# Minibinder mutants against a putative bacterial restriction endonuclease domain

The target was a putative restriction endonuclease domain-containing protein from bacteria.

Target sequence: MAIATQPQTLVDSISLAEFLTLPETKPASEYINGKVYQKLMPQGKHSTLQGRLMYLINTRGESNRLGYAFPKLRCTFAGRVIVPDLTIFEWKNIPLDQNGEVQNRIEIPPDWIIEILSPEQSSIRLIEKISFAIKNGAKLGWLIDPIDRKVLVFEGDHLPELKEDDDNLPTLKVFPDLLISVRDLFNLLTF

Starting binder sequence: MSKEDEEEQLASAIIKYYFSRRNGNDSAIADALKSEAKSIFDEIKDELDDDDVDAIERILDDA

This is the structural model for those sequences.
């Protein structure tokens, strides 16, 4: 039990503006409809996939200015604050200030959102998060399940499609040469 | 049979309902899919964590 044992009805709702003034938390917190949700601490498989997949994407994306993957980036859009495991922007969509530097406040949805399922976590919360991003302008979503070794792919208005084994994973159109099968993805877990 | 199987069935039902609704459909099909998702949800709600319950309620109430 948290030290705040009062009924939820007294302190359950804060505004988006109020949330954005609160101190950062570790793990990061998300905001939906007046409520604050703290992300789970990552474990070994989660951290490994996040880091190695980010490296794989950015190796291709930087040299030709195709796109860039950001780890745990706070994105504020359509009344919510989410912190995807990876947020990928096409290069032209990276929010920049007048000096060409990335803005600290990101107020657009990702172009490609990647979520990695933790062992104690069901997929429902992540499905809703990805689906919300797609509804609000994201082009592509991956929900990665390291236990079942499958990826649920969200693309436009189509029903999400389950990918497994040697299936190829869709990437953003700006990455025509980024070719990743489900098997390639989970081989990233091997040292 | 297993708890994971029931959660997978619910996730599938939620996805089908959510995407039937995304296109602005108010059809009897969307209503039937909502009822199916709600039936599974009500059966296993006590086994879900609060974040999942909140997410499902947002999807079902956003109709």
């Amino acid at each position: 039990m948290a030290i705040a044992t009062q009924p939820q009805t007294l302190v359950d709702s804060i505004s988006l503006a109020e949330f954005l003034t609160l101190p950062e938390t570790k793990p990061a917190s998300e905001y939906i409809n007046g409520k604050v949700y703290q992300k789970l601490m990552p474990q070994g498989k989660h951290s490994t996939l996040q880091g190695r997949l980010m490296y794989l994407i950015n190796t291709r994306g930087e040299s030709n200015r195709l796109g860039y993957a950001f780890p745990k980036l706070r994105c504020t859009f359509a009344g919510r604050v989410i912190v995807p495991d990876l947020t990928i922007f096409e290069w032209k969509n990276i929010p920049l200030d007048q000096n060409g530097e990335v803005q600290n406040r990101i107020e657009i949805p990702p172009d490609w959102i990647i979520e990695i399922l933790s062992p104690e976590q069901s997929s429902i919360r992540l499905i809703e998060k990805i689906s919300f991003a797609i509804k609000n302008g994201a082009k592509l979503g991956w929900l990665i399940d390291p236990i079942d070794r499958k990826v649920l792919v969200f693309e436009g208005d189509h029903l999400p499609e389950l990918k497994e084994d040697d299936d190829n994973l869709p990437t953003l159109k700006v990455f025509p040469d980024l070719l990743i099968s489900v098997r390639d993805l989970f081989n990233l877990l091997t040292f | 049979m297993s708890k994971e199987d029931e959660e997978e069935q619910l996730a599938s039902a939620i996805i089908k309902y959510y995407f039937s609704r995304r296109n602005g459909n108010d059809s009897a099909i969307a209503d039937a899919l909502k009822s199916e998702a709600k039936s599974i949800f009500d059966e296993i709600k006590d086994e879900l964590d609060d974040d999942d319950v909140d997410a499902i309620e947002r999807i079902l109430d956003d109709a």

All structures and changes in binding described here came from computation, not from measurement.

1. R58Y was called far worse for predicted binding than the template (the best design so far, here the starting binder). Arg58, in binder helix 3, had lain against target Ile32, hydrogen-bonded to Tyr37 and formed a salt bridge with Glu128, despite the nearby positive charges of target Arg80 and Arg125. Tyrosine has neither the charge nor the flexibility of arginine, which may be why the mutant could not be placed reliably on the target. Arg58 was kept.

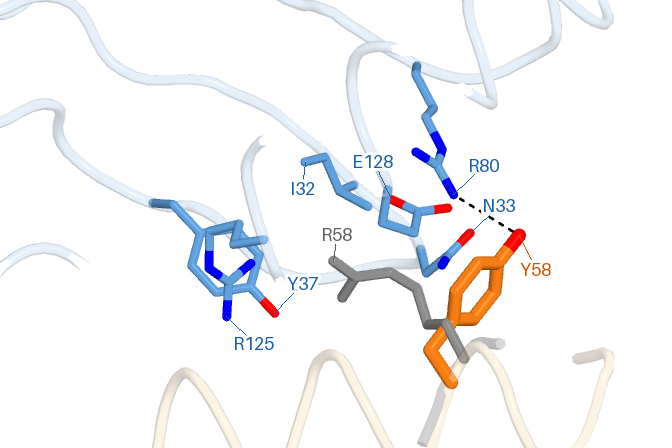
R58Y near target Ile32, Tyr37 and Glu128, with the old side chain in gray, the new one in orange and target residues in blue. The close-ups each come from a single predicted structure, whose polar contacts are dashed; the discussion ignores those that don't recur across predictions.

2. K16F+I56M in the binder was predicted to strengthen binding. Lys16 in helix 1 had made no consistent contact, whereas Phe16 rested against target Leu159. In helix 3, Met56 touched target Ile124, as Ile56 had. The new hydrophobic contact was a plausible source of the gain, but neither mutation was tested alone. This mutant became the template.

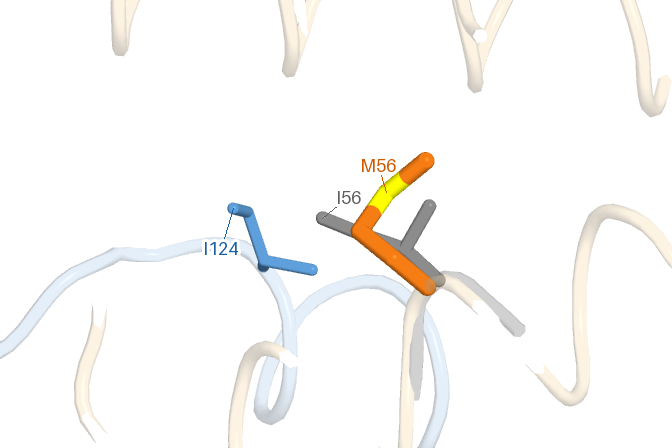
I56M beside target Ile124.

3. Versus the template, D52L+R58V was probably a far weaker binder. Asp52 in binder helix 3 had touched target Ile124 and hydrogen-bonded to Ser122 and the backbone of Arg125. Leucine cannot make those bonds, and valine cannot replace the salt bridge from binder Arg58 to target Glu128. No dependable complex emerged, and either loss could have been responsible. Both mutations were dropped.

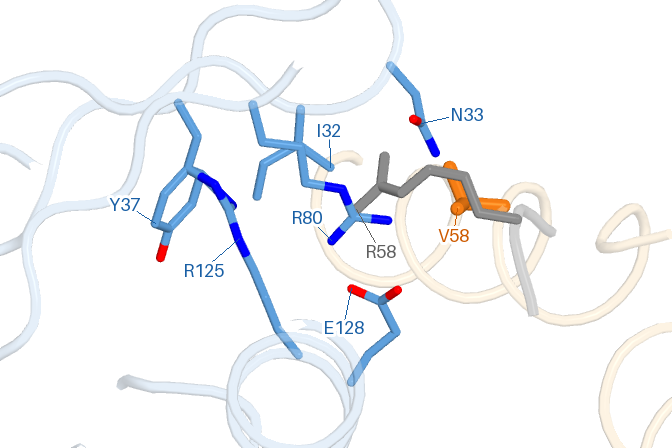
R58V among target Ile32, Tyr37, Arg80 and Glu128.

4. The expected effect of A55L on affinity was strongly detrimental. Ala55 in binder helix 3 had sat against target Arg125 and Glu128, and with leucine there the binding mode became uncertain. The helix probably approached the target too closely at this point to admit a larger side chain. Ala55 stayed.

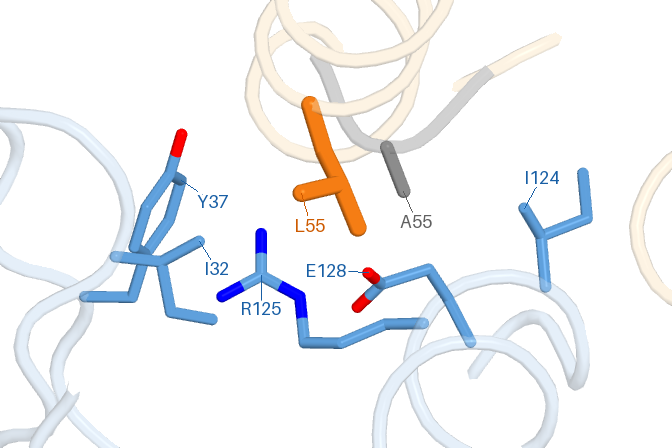
A55L near target Ile124, Arg125 and Glu128.

5. With E4K, the binder was predicted to bind better. Glu4, early in helix 1, had no lasting partner, while Lys4 formed a salt bridge with target Asp148. Binder Glu8 also lay near that aspartate, so the charge reversal may have eased local repulsion as well. E4K was carried forward.

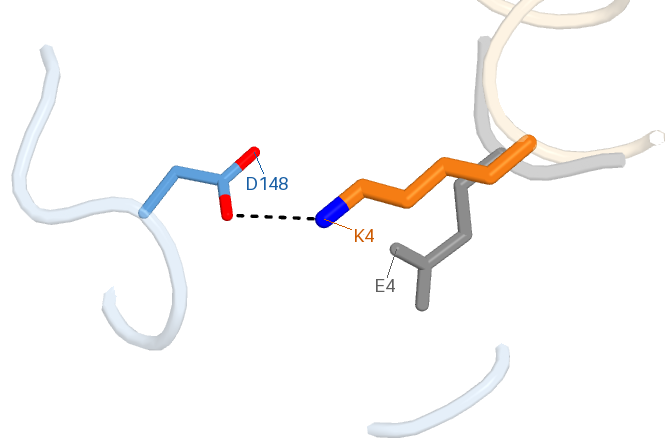
E4K beside target Asp148.

6. L48Y+D51G+A63V was called about equal to the template in predicted binding. In the binder loop before helix 3, Tyr48 kept the leucine's contact with target Ile124 and added Ser122. Gly51 only grazed target Tyr37 and Arg125, where Asp51 had leaned on Tyr37. The backbone of the terminal Val63 hydrogen-bonded to target Arg80, a contact Ala63 had lacked. Binder Phe41 also reached target Ile124 as Asp52 drew away from it. Gains and losses may have cancelled, and the template was unchanged.

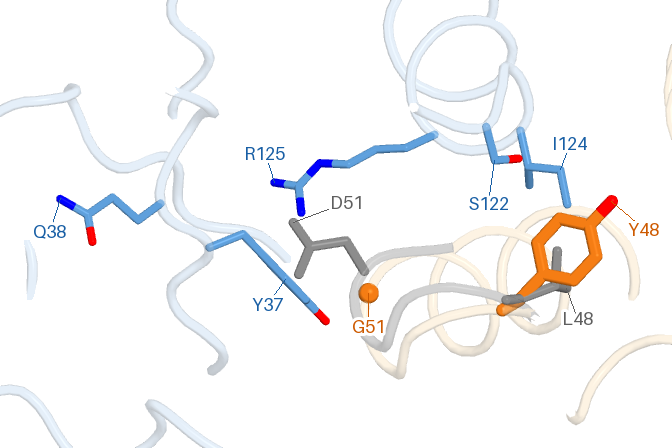
L48Y+D51G near target Tyr37, Ser122, Ile124 and Arg125.

7. A11G+A55R in the binder was predicted to weaken binding greatly. Ala11 in helix 1 had only brushed target Ser123 and Ile127, while Ala55 had fitted against target Arg125 and Glu128. The mutant had no trustworthy placement. Crowding at position 55 would agree with the A55L result, but glycine could also have destabilized helix 1. Neither mutation was kept.

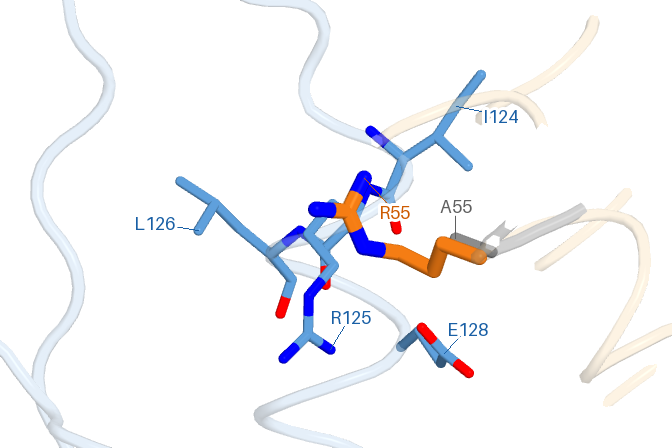
A55R near target Arg125 and Glu128, with the mutant laid onto the earlier design's pose.

8. Versus the template, Y18K+D51E+A63Y was probably the stronger binder. Lys18 in helix 1 touched target Ser131, as the tyrosine had. Glu51, longer than aspartate, kept the contact with target Tyr37 and reached Arg125 to form a salt bridge, though it also approached the like-charged Glu30. The backbone of Tyr63 hydrogen-bonded to target Arg80. Elsewhere, binder Lys4 gained a salt bridge with target Asp145, and binder Phe19 lost touch with target Pro160. The added charge pairs may have helped, but no mutation could be credited alone. All three entered the template.

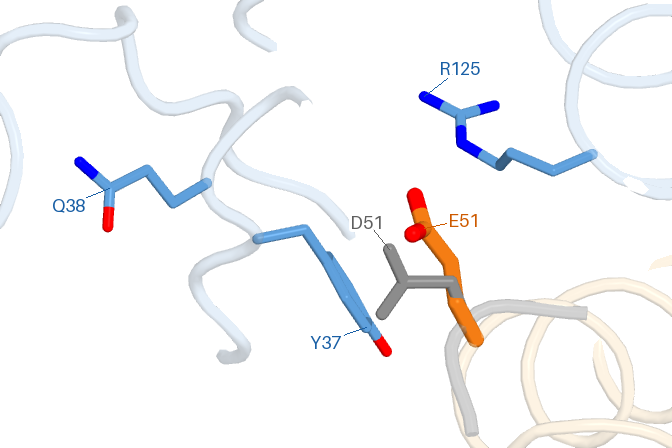
D51E near target Tyr37, Gln38 and Arg125.

9. The expected effect of R58I on affinity was strongly detrimental. Binder Ile58 made only glancing contact with target Ile32, Asn33, Arg80 and Glu128. The arginine's hydrogen bond to Tyr37 and salt bridge with Glu128 were gone. A short hydrophobic side chain apparently could not replace them, even with target Ile32 close by. The template kept Arg58.

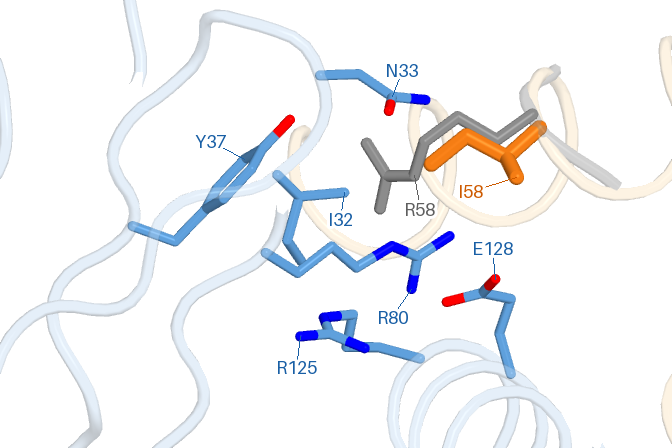
R58I among target Ile32, Asn33, Arg80 and Glu128.

10. With F19R, the binder was predicted to bind far worse. Phe19 in helix 1 had lain against His158 and Leu159 in a target loop. Arg19 still touched both, added Asp157 and hydrogen-bonded to the backbones of Asp157 and His158. Meanwhile, binder Ile14 moved from target Ile127 to Ile124, and binder Met56 lost Ile124. The new hydrogen bonds apparently did not make up for losing the aromatic ring and disturbing the hydrophobic contacts. Phe19 was retained.

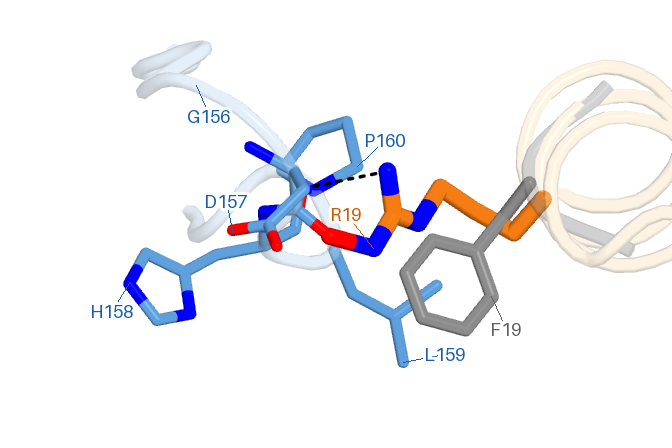
F19R beside the target segment from Gly156 to Pro160.

11. E7A was called worse for predicted binding. Glu7 in binder helix 1 had only skimmed target Ser122, and Ala7 did the same, so the local contacts did not explain the result. Further along the helix, Ile14 lost target Ile127 and Lys18 lost target Ser131, hinting at a shift in how the helix sat. The mutation was dropped.

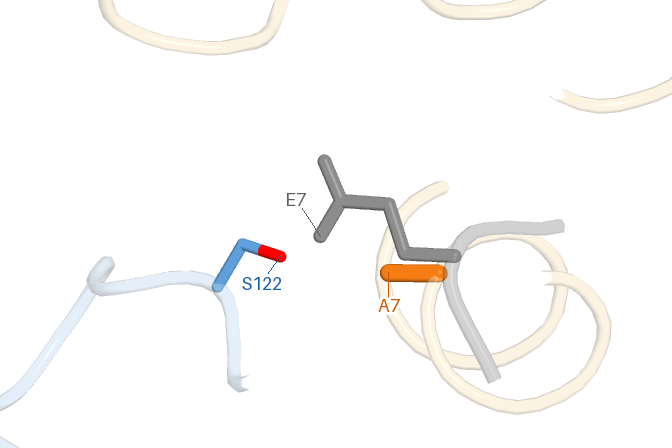
E7A beside target Ser122.

12. A11S+F19L+R22E, all in binder helix 1, was predicted to weaken binding greatly. Ser11 gained a hydrogen bond to target Ser123. Leu19 kept target Leu159 but lost His158, and Glu22 had no regular partner, where Arg22 had brushed target Ile134, Gly156 and Asp157. As with F19R, binder Ile14 moved from target Ile127 to Ile124 and Met56 lost its contact, this time despite new salt bridges from binder Asp49 and Asp52 to target Arg125. Losing the ring or placing an acid near target Asp157 could each have contributed. The template stood.

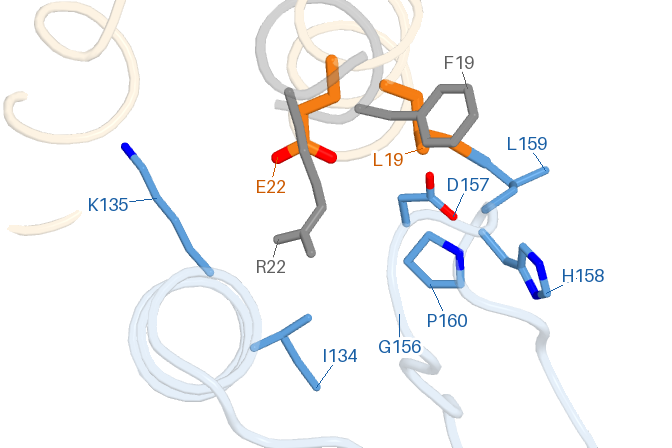
F19L+R22E near target Ile134, Lys135, Asp157, His158 and Leu159.

13. Versus the template, K18I was probably the stronger binder. Ile18 met target Ser131, as Lys18 had, while its neighbor Phe19 gained contacts with target Phe154, Asp157 and Pro160. Binder Lys4 lost its salt bridge with target Asp145. The compact, uncharged side chain may have let helix 1 settle more closely against the target's hydrophobic residues. K18I joined the template.

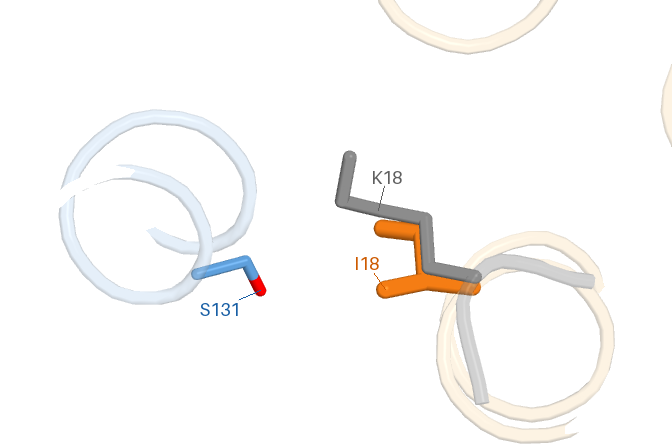
K18I beside target Ser131.

14. The expected effect of R22L on affinity was beneficial. In this template, binder Arg22 had formed a salt bridge with target Asp157. Leu22 gave that up and lay against target Lys135, whose long aliphatic stem can partner a nonpolar side chain. Binder Phe19 also gained target Ser131, and binder Asp52 regained its hydrogen bond to target Ser122. Closer packing seemed to be worth more here than the charge pair, and Leu22 was carried forward.

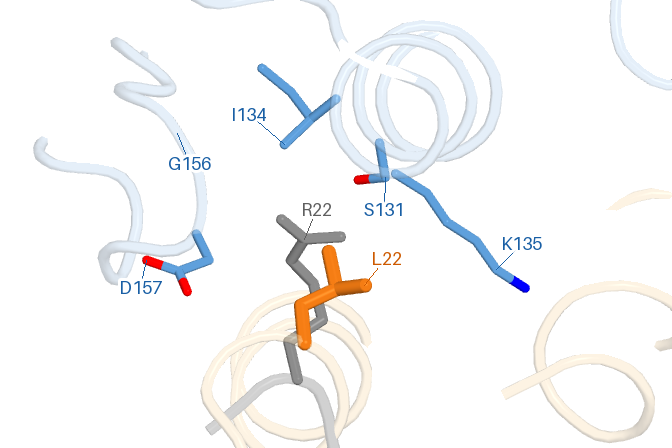
R22L near target Ser131, Ile134, Lys135 and Asp157.

15. With R58E, the binder was predicted to bind far worse. Binder Glu58 formed a salt bridge with target Arg80 and a hydrogen bond to Asn33, but abandoned the arginine's contacts with Ile32, Tyr37 and Glu128. Although an acid might seem to suit the nearby target arginines, the original partners apparently mattered more. Arg58 remained.

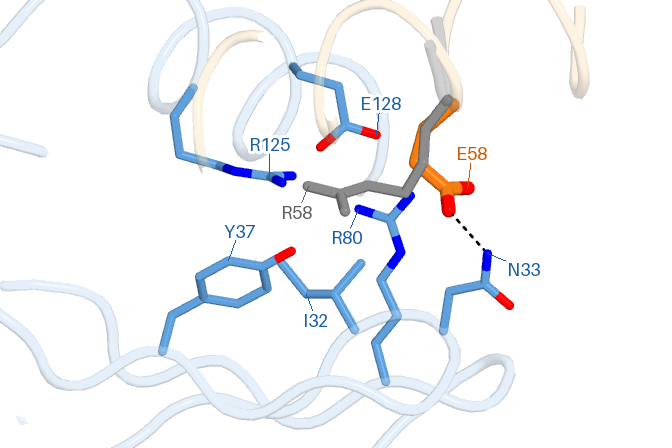
R58E among target Asn33, Tyr37, Arg80 and Glu128.

16. I14L+F19M+R58A was called far worse for predicted binding. Binder Ile14 had touched target Ile127, and Phe19 had spread across target Ser131, Phe154, Asp157, Leu159 and Pro160. Ala58 removed the side chain that had linked helix 3 to target Tyr37 and Glu128. No reliable binding mode was found. Earlier single mutants made positions 19 and 58 the likely causes, while I14L could not be judged separately. None was kept.

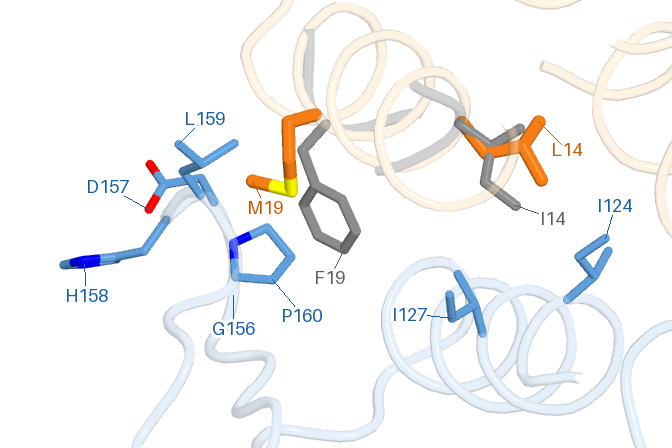
I14L+F19M near target Ile124, Ile127, Leu159 and Pro160.

17. S39N in the binder was predicted to leave binding about as it was. Neither Ser39 nor Asn39, in helix 2, made consistent contact with the target, so a swap between small polar residues probably had little to act on. Ser39 stayed.

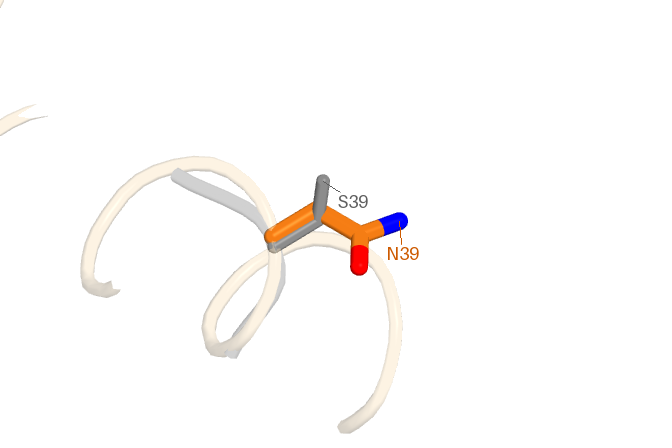
S39N, with no target residue close enough to be drawn.

18. Versus the template, D50G+D62E was probably about as good a binder. Position 50 in helix 3 did not engage the target with either residue. Glu62 preserved the salt bridge from Asp62 to target Arg80 and added a hydrogen bond to target Asn33, while binder Arg58 lost some contact with target Glu128. Either acid appeared adequate at position 62. The template was unchanged.

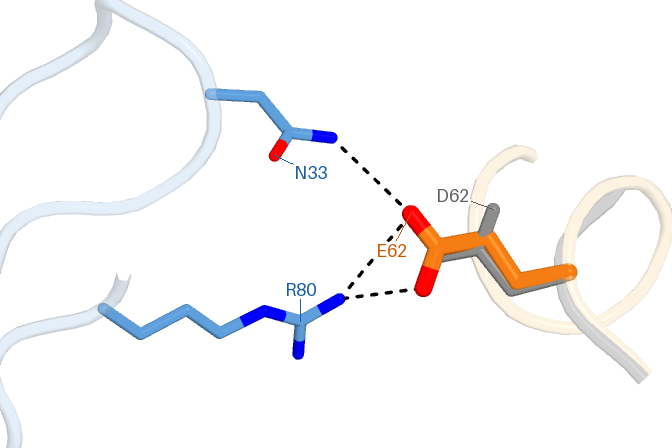
D62E near target Asn33 and Arg80.

The best design was mutant 14, which differed from the start by E4K+K16F+Y18I+R22L+D51E+I56M+A63Y. It was predicted to bind far better than the starting binder, with a confidently modelled interface.

Final binder sequence: MSKKDEEEQLASAIIFYIFSRLNGNDSAIADALKSEAKSIFDEIKDELDDEDVDAMERILDDY

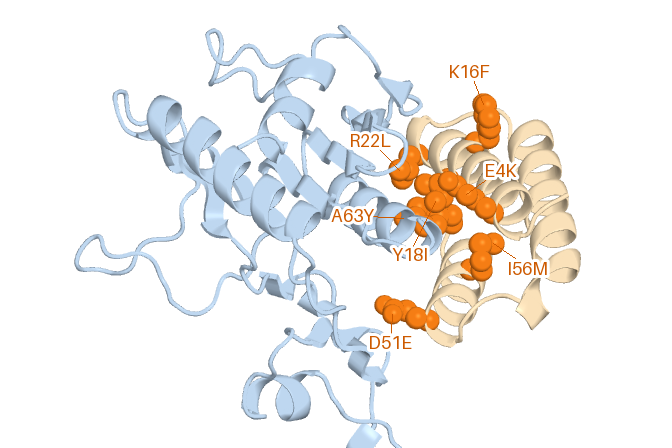
The whole final complex, with the target in pale blue, the binder in pale orange and side chains that differ from the start as orange spheres.

The predictions favored a largely hydrophobic face on binder helix 1. Phe19 was central, covering target Phe154, Leu159 and Pro160, with Ile18 on Ser131 and Leu22 on Lys135; each of these three did better than a positively charged residue in its place. Binder Leu10, Ile14, Ile15 and Phe16 extended that face over target Ile124, Ile127 and Leu159, and Leu48 and Met56 also covered Ile124. Near the binder's N terminus, a positive residue at position 4 suited target Asp148.

On helix 3, the predictions favored arginine at position 58, paired with target Glu128 and Tyr37, and a small residue at position 55. The best design surrounded these with acids: Glu51 for target Arg125, Asp52 for Ser122, Asp54 for Lys35 and Tyr37, and Asp62 for Arg80. These acids were never tested singly. The changes to avoid, by the same predictions, were replacing Arg58 or Phe19, adding bulk at position 55 and, less severely, trimming Glu7 to alanine.